Biochemist: We have a nanobody designed against a plasmid stabilization system protein from Pseudomonadota.

The target is: MPAKPRLEWRPQASADLLQIVATIANDNPDAAQALKDEIEAKVGKLPDHPKLYKPSVRVKGLRELVVRSNYIVFYRESLERVEVVNVIHARRQLPPKGGRA

The starting design is: QVQLQESGGGLVQAGSSLRLACAATGSSISGYIVGWYRQAPGKQRGMVAIISGSGVAFYADSVKGRFTISRDNAKNTVYLQMNSLKPEDTATYYCHALDSGGRGLGGDRPSYWGQGTQVTVSS

The two are predicted to dock like this:
């Protein structure tokens, strides 16, 4: 019987996530925890559906899980594992900041 | 302008505790995002804990429940309390401070690293 792949986070991806949420927690600890929980929950489902999200046009060979339109989880899938490679804050996909003019 | 110095490492038996300190000089790190990373020989450096400028902590799964990060802004110092140490915790531990104005990944804003302190946990 085929086994579902293992979920693994690269050390850099884990650090990416924690740096992002620690930055948000400076101003809004509840929002930081909610984002962390949402990203981890969505990533946790990837072994059941490794090809759920579209291939990246930014990085060949990776797929992109986008959260809240502005956080991108880059991952790679194979028969043996789903590997989370990076988490980034995608500033270009955010609406223009009104107060920053 | 910020210089970080780690201390508190050493050789201990499994099950022991150690408290690491990351003391900053040059400028205040109040409000900075401060993390502890570790690297064993032949391994990639990985984060174990990070604390926001407001004091909110996050942990890698491998250390949750055993490690506690805290800050004392009056002493310009961040601590890592490490309990129930295991041989797999053996590594050089580095302190990293990121200015509160940094972007999400932190790679393109001023940040500062300490020189590291060795923690060795024997069976």

How does the nanobody sit on the target?

Structural biologist: All the structures and outcomes here are computed predictions, and real binding may differ. Numbering runs sequentially along each chain, not by an antibody scheme.

The binder lies against a helical surface, mainly through CDR2. Its I50, S52 and V56 cover a stretch from target L18 to P29, while its F58 rests on target L18, V21, A22, A25 and K36. The backbone of binder G53 hydrogen bonds to target N26, and binder S54 to the backbone of target A25. From CDR1, I33 meets target A22 and T23. In the framework, Y37 hydrogen bonds to target Q19, M47 leans on target A15 and L18, and K64 sits near another positive charge, target K36.

Biochemist: Binder G106, in CDR3, has no steady contact with the target. What does G106L do?

Structural biologist: The mutant is predicted to bind far worse and cannot be placed reliably, so the starting design remains the baseline. No lost contact explains this, though the loop may need the backbone freedom of glycine.

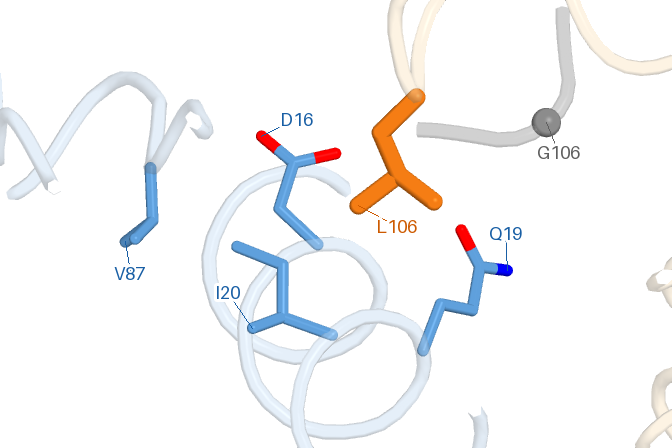
G106L near target D16, Q19, I20 and V87, with the old side chain gray, the new one orange and target residues blue. Only one of the repeated predictions is pictured each time, with dashes for its possible hydrogen bonds; only those that persist from model to model count as bonds in the text.

Biochemist: S111, also in CDR3, makes no lasting contact either. How about S111D?

Structural biologist: Predicted affinity is higher, and this becomes the baseline. The aspartate has no steady partner on the target, so the contacts don't account for the gain. An effect on loop shape or overall charge is possible.

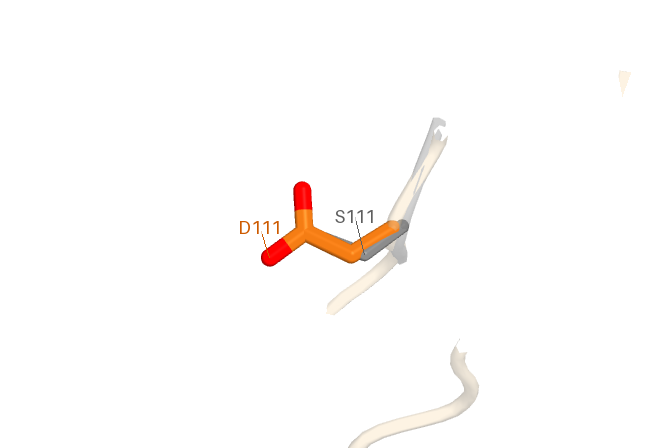
S111D, with no target residue close enough to be drawn.

Biochemist: Binder F58 sits on that patch of target L18, V21, A22, A25 and K36. What if F58Y adds a hydroxyl?

Structural biologist: It is expected to be a much weaker binder, so phenylalanine stays. Tyrosine keeps the other contacts but loses target A25. The patch is mostly nonpolar, and a hydroxyl may be costly to accommodate without a hydrogen bond partner.

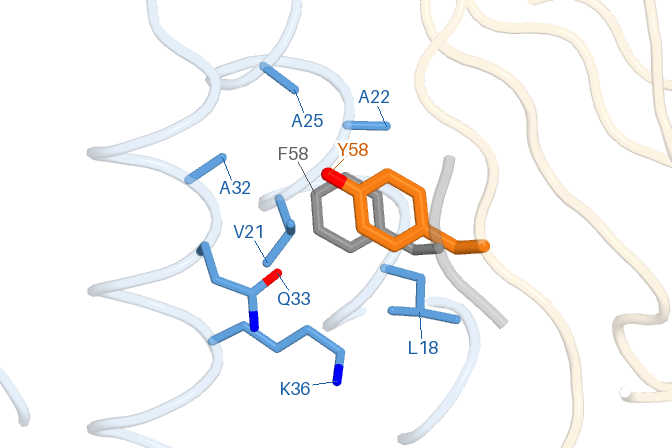
F58Y among target residues including L18, V21, A22, A25 and K36.

Biochemist: What about Y59L, R103G and L105F together? The original residues only graze target L18, T23 and R91, respectively.

Structural biologist: That combination is far inferior by the score and is dropped. No dependable binding arrangement emerges. The changes may disturb the shapes of CDR2 or CDR3, but I can't single one out.

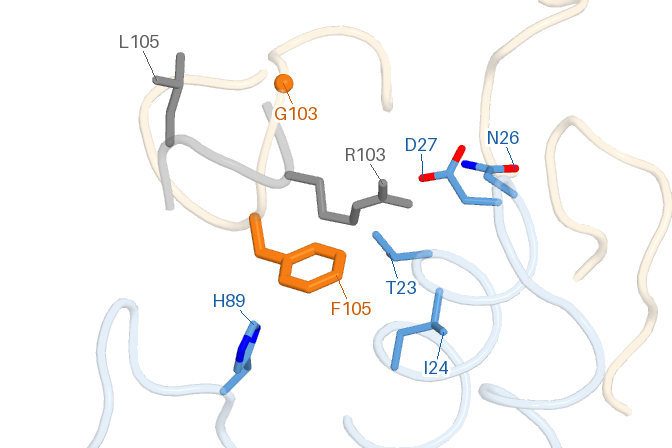
L105F and R103G laid onto the baseline pose, with target T23, I24, N26, D27 and H89.

Biochemist: Take S54P, F58G and L105N. S54 hydrogen bonds to target A25 and N26, F58 covers the nonpolar patch, and L105 brushes target R91.

Structural biologist: Together they are predicted to impair binding severely, and the baseline stands. The mutant's position on the target is uncertain. Proline lacks serine's hydroxyl and backbone NH, and glycine removes the whole ring. Either could hurt, though their effects can't be separated from each other or from L105N.

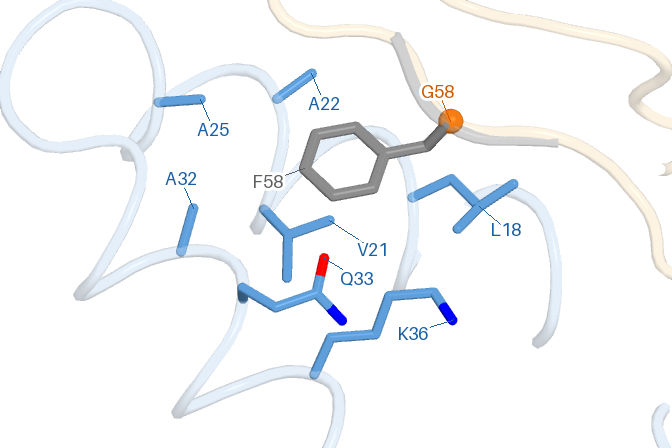
F58G laid onto the baseline pose, beside target residues including L18, V21, A22, A25 and K36.

Biochemist: And I33V, F58W and R103Y? I33 rests on target A22 and T23, F58 on its patch, and R103 just reaches target T23.

Structural biologist: Predicted affinity is much lower, so none is kept. Valine and tryptophan retain the old partners, tyrosine settles against target T23, and binder G31 gains a backbone hydrogen bond to target N26. However, binder M47 loses target A15, and binder I50 loses target Q19 and A22. Perhaps the larger ring lifts its neighbours away, but this mutant doesn't isolate it. New contacts need not compensate for disturbed packing elsewhere.

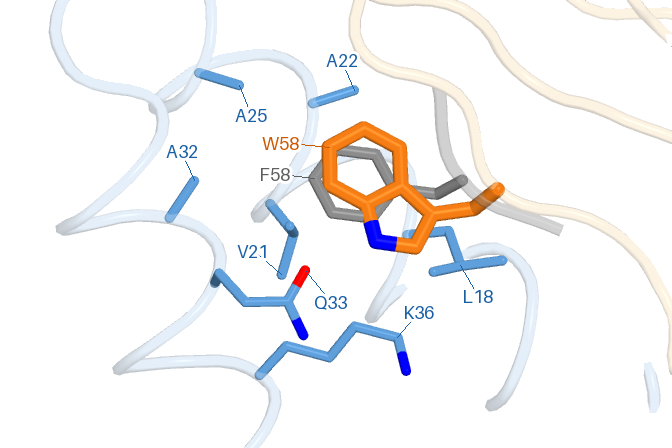
F58W with target residues including L18, V21, A22, A25 and K36.

Biochemist: D99E lengthens a CDR3 side chain that has no regular target contact, keeping its charge. Does that matter?

Structural biologist: It is predicted to bind far worse, and we keep aspartate. No trustworthy pose comes out, and the contacts offer no explanation. The shorter side chain might help hold the loop in shape.

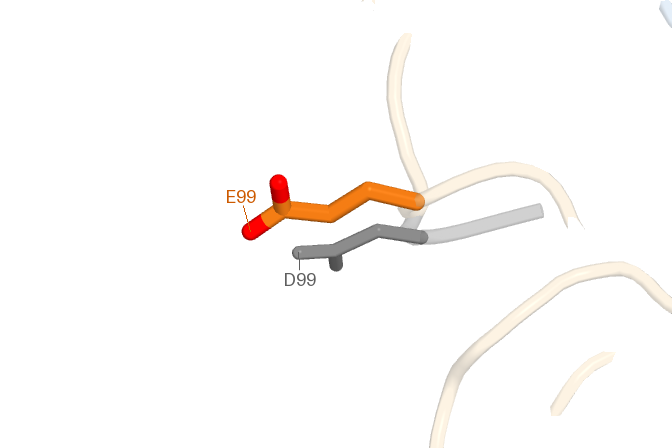
D99E, with no target residue near enough to show.

Biochemist: Binder G53 hydrogen bonds through its backbone to target N26. What happens with G53Q?

Structural biologist: By the score it is far inferior, leaving the baseline unchanged. The complex is too uncertain to read contacts from. A long polar side chain may not fit this turn of CDR2 so close to the target.

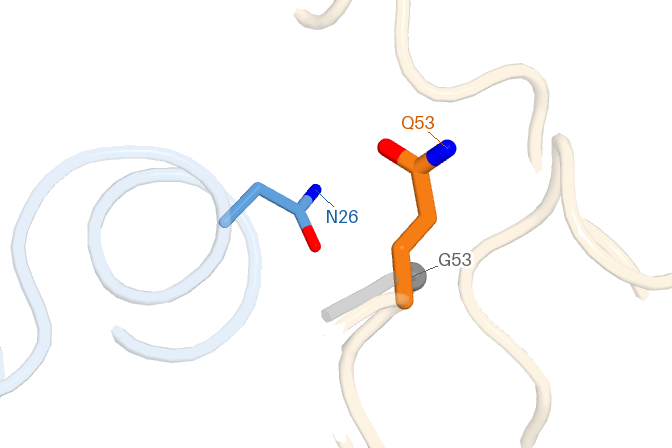
G53Q beside target N26.

Biochemist: R109, in CDR3, makes only glancing contact with target T23. How does R109Y fare?

Structural biologist: A much weaker binder is expected, so the change is set aside. The mutant has no well-defined placement. Such a faint contact hardly explains that, and the rigid ring may instead alter how the loop folds.

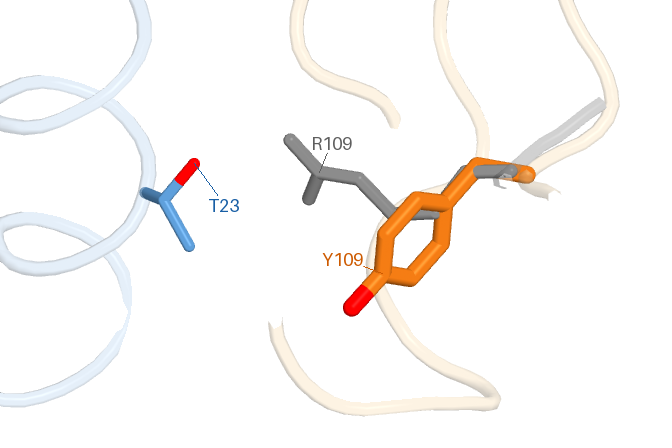
R109Y laid onto the baseline pose, near target T23.

Biochemist: Suppose F58R puts a charge where the ring meets target L18, V21, A22, A25 and K36.

Structural biologist: Predicted affinity is lower, and the baseline holds. The binder adopts a different pose, with the arginine forming a salt bridge to target E40. That ion pair probably cannot repay the loss of nonpolar packing.

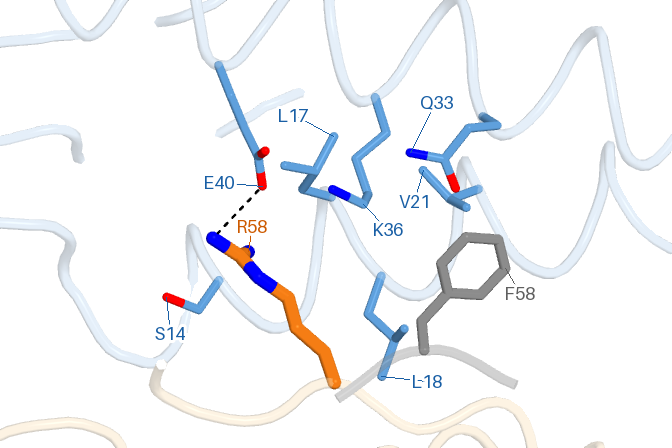
F58R with target residues including L18, V21, K36 and E40.

Biochemist: Back at binder G53, with its backbone bond to target N26, what does G53A do?

Structural biologist: It is predicted to improve binding, and joins S111D in the baseline. Alanine keeps that bond, although target N26 loses its hydrogen bonds to binder S100 and to the backbone of binder S54. The contacts therefore don't explain the gain. A methyl group may steady the turn while fitting where glutamine is too large.

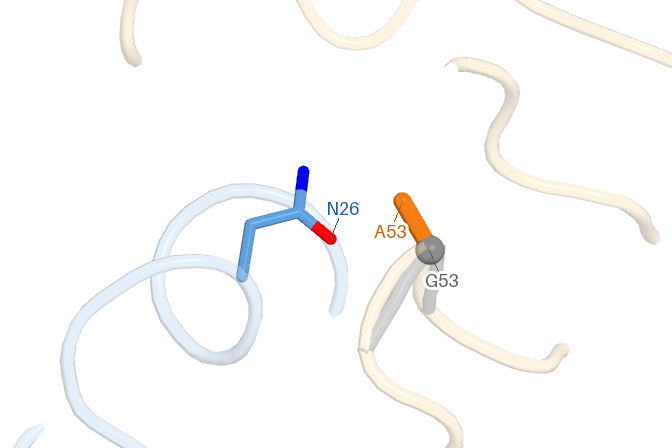
G53A beside target N26.

Biochemist: In this baseline, binder F58 touches target V21, A22, A25 and K36. What about F58M?

Structural biologist: That mutant is predicted to bind worse and isn't carried forward. The pose shifts, with methionine lying against target L18 and K36. Being hydrophobic seems insufficient, and a flexible chain may cover this patch less well than a flat phenyl ring.

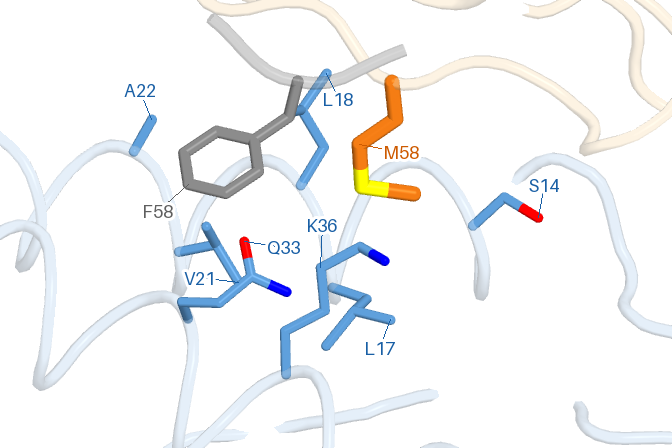
F58M with target residues including L18, V21, A22 and K36.

Biochemist: Consider I50S, S54N and G102L. I50 contacts target L18, Q19 and A22, S54 bonds to target A25 and rests on N26, and G102 skims target T23.

Structural biologist: Predicted affinity is far lower, so all are discarded. Asparagine preserves the contacts of S54, and leucine finds no steady partner. The new serine touches target L18 and hydrogen bonds to its backbone, but no longer reaches Q19 or A22. Losing isoleucine's nonpolar bulk is a plausible cause, though the other changes may contribute.

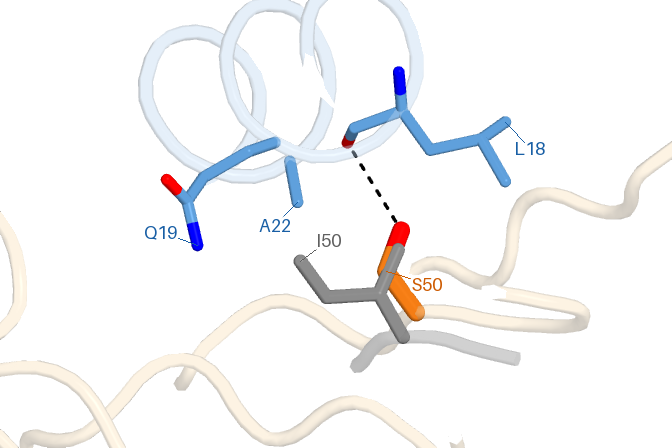
I50S with target L18, Q19 and A22.

Biochemist: What of Y59F, G104R and R109N? Y59 and R109 lightly touch target L18 and T23, respectively, while G104 has no consistent contact.

Structural biologist: This mutant is superior by the score, and all three changes enter the baseline. Phenylalanine still grazes target L18, arginine just reaches target Q19, and asparagine has no steady contact. Those small differences don't reveal which change helps.

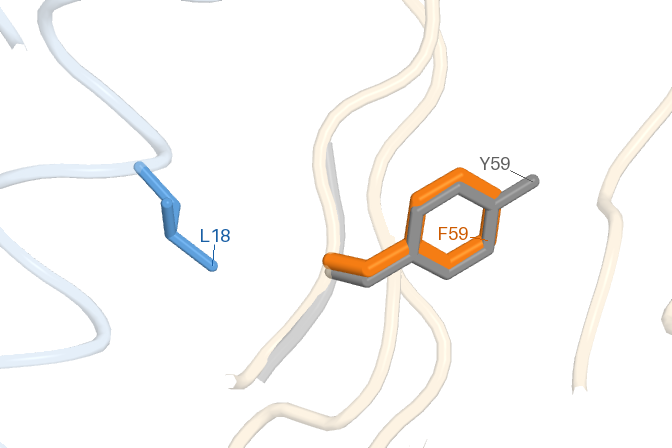
Y59F beside target L18.

Biochemist: Then what if R104G alone restores the glycine, removing that light touch on target Q19?

Structural biologist: It is predicted to impair binding greatly, so arginine stays. The glycine only brushes target I88, while binder I33 loses its packing against target N26 and binder M47 against target Q19. R104 thus matters in this background, perhaps by shaping CDR3 so that the rest of the interface seats closely.

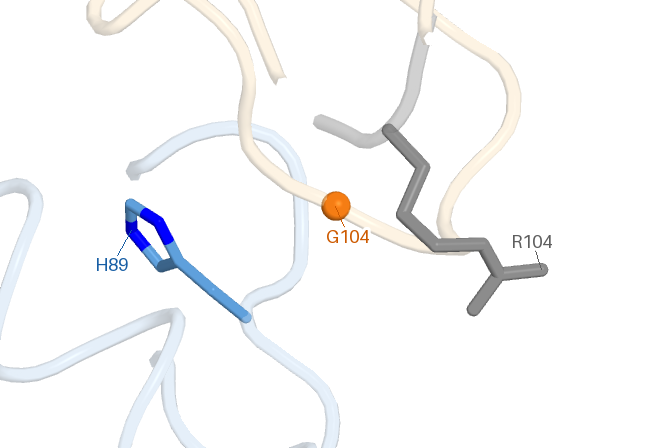
R104G near target H89, with the baseline binder laid onto the mutant's pose.

Biochemist: Binder S52 lies against target A22 and A25. What is the outcome for S52D?

Structural biologist: It is expected to be a far weaker binder and is rejected. No convincing pose is found. Alanine side chains offer nothing to offset a buried charge, which probably makes aspartate a poor fit.

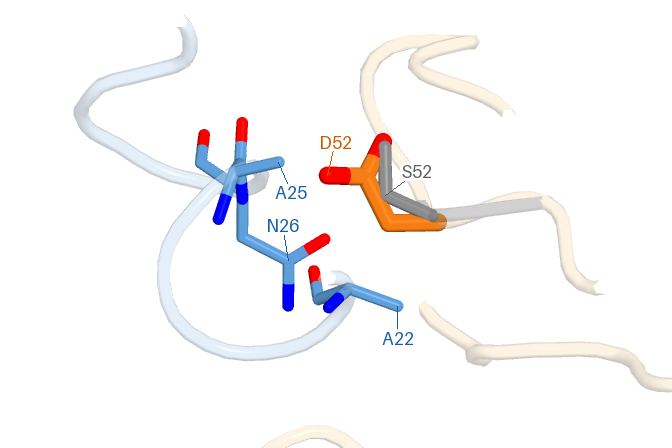
S52D laid onto the baseline pose, with target A22, A25 and N26.

Biochemist: Binder I33 now contacts target A22, T23 and N26. How does I33Y compare?

Structural biologist: It is predicted to bind much worse, so isoleucine remains. The mutant cannot be positioned with any certainty. Tyrosine may simply be too large for the space against the helix.

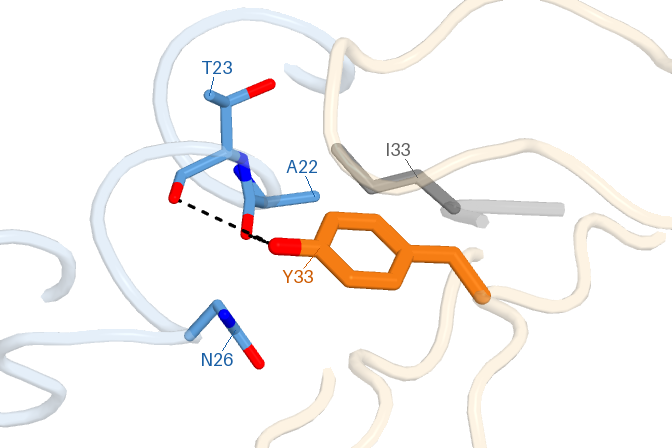
I33Y with target A22, T23 and N26.

Biochemist: Which design comes out best overall?

Structural biologist: The one carrying G53A, Y59F, G104R, R109N and S111D. Its predicted affinity is far higher than the starting design's, and its interface is modelled with confidence.

Its sequence is: QVQLQESGGGLVQAGSSLRLACAATGSSISGYIVGWYRQAPGKQRGMVAIISASGVAFFADSVKGRFTISRDNAKNTVYLQMNSLKPEDTATYYCHALDSGGRRLGGDNPDYWGQGTQVTVSS

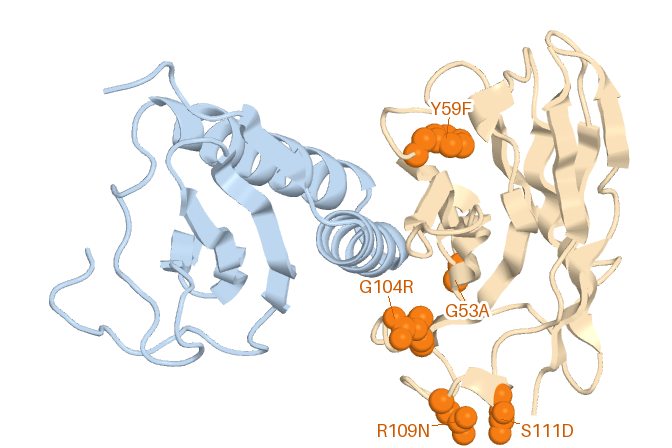
The final complex, with the target pale blue, the binder pale orange and side chains that differ from the start as orange spheres.

Biochemist: So what does this target want from a binder?

Structural biologist: The predictions favor close nonpolar packing on the helical face around target L18, V21, A22 and A25. On the binder, that means phenylalanine at 58, aliphatic side chains at 33 and 50, a small uncharged residue at 52 and alanine at 53. Binder M47, V56 and L98 extend the packing. Hydrogen bonds complete it, from binder Y37 to target Q19, from the binder's A53 backbone to target N26, and from binder S54 to the target's A25 backbone. In CDR3, they favor R104 and D111 and keeping D99 and G106, although these make little or no direct contact.

They disfavor a charge at binder 52, bulky replacements at 33 or 53, and polar or flexible substitutes for the ring at 58. They also caution against giving up established packing for a new hydrogen bond or salt bridge.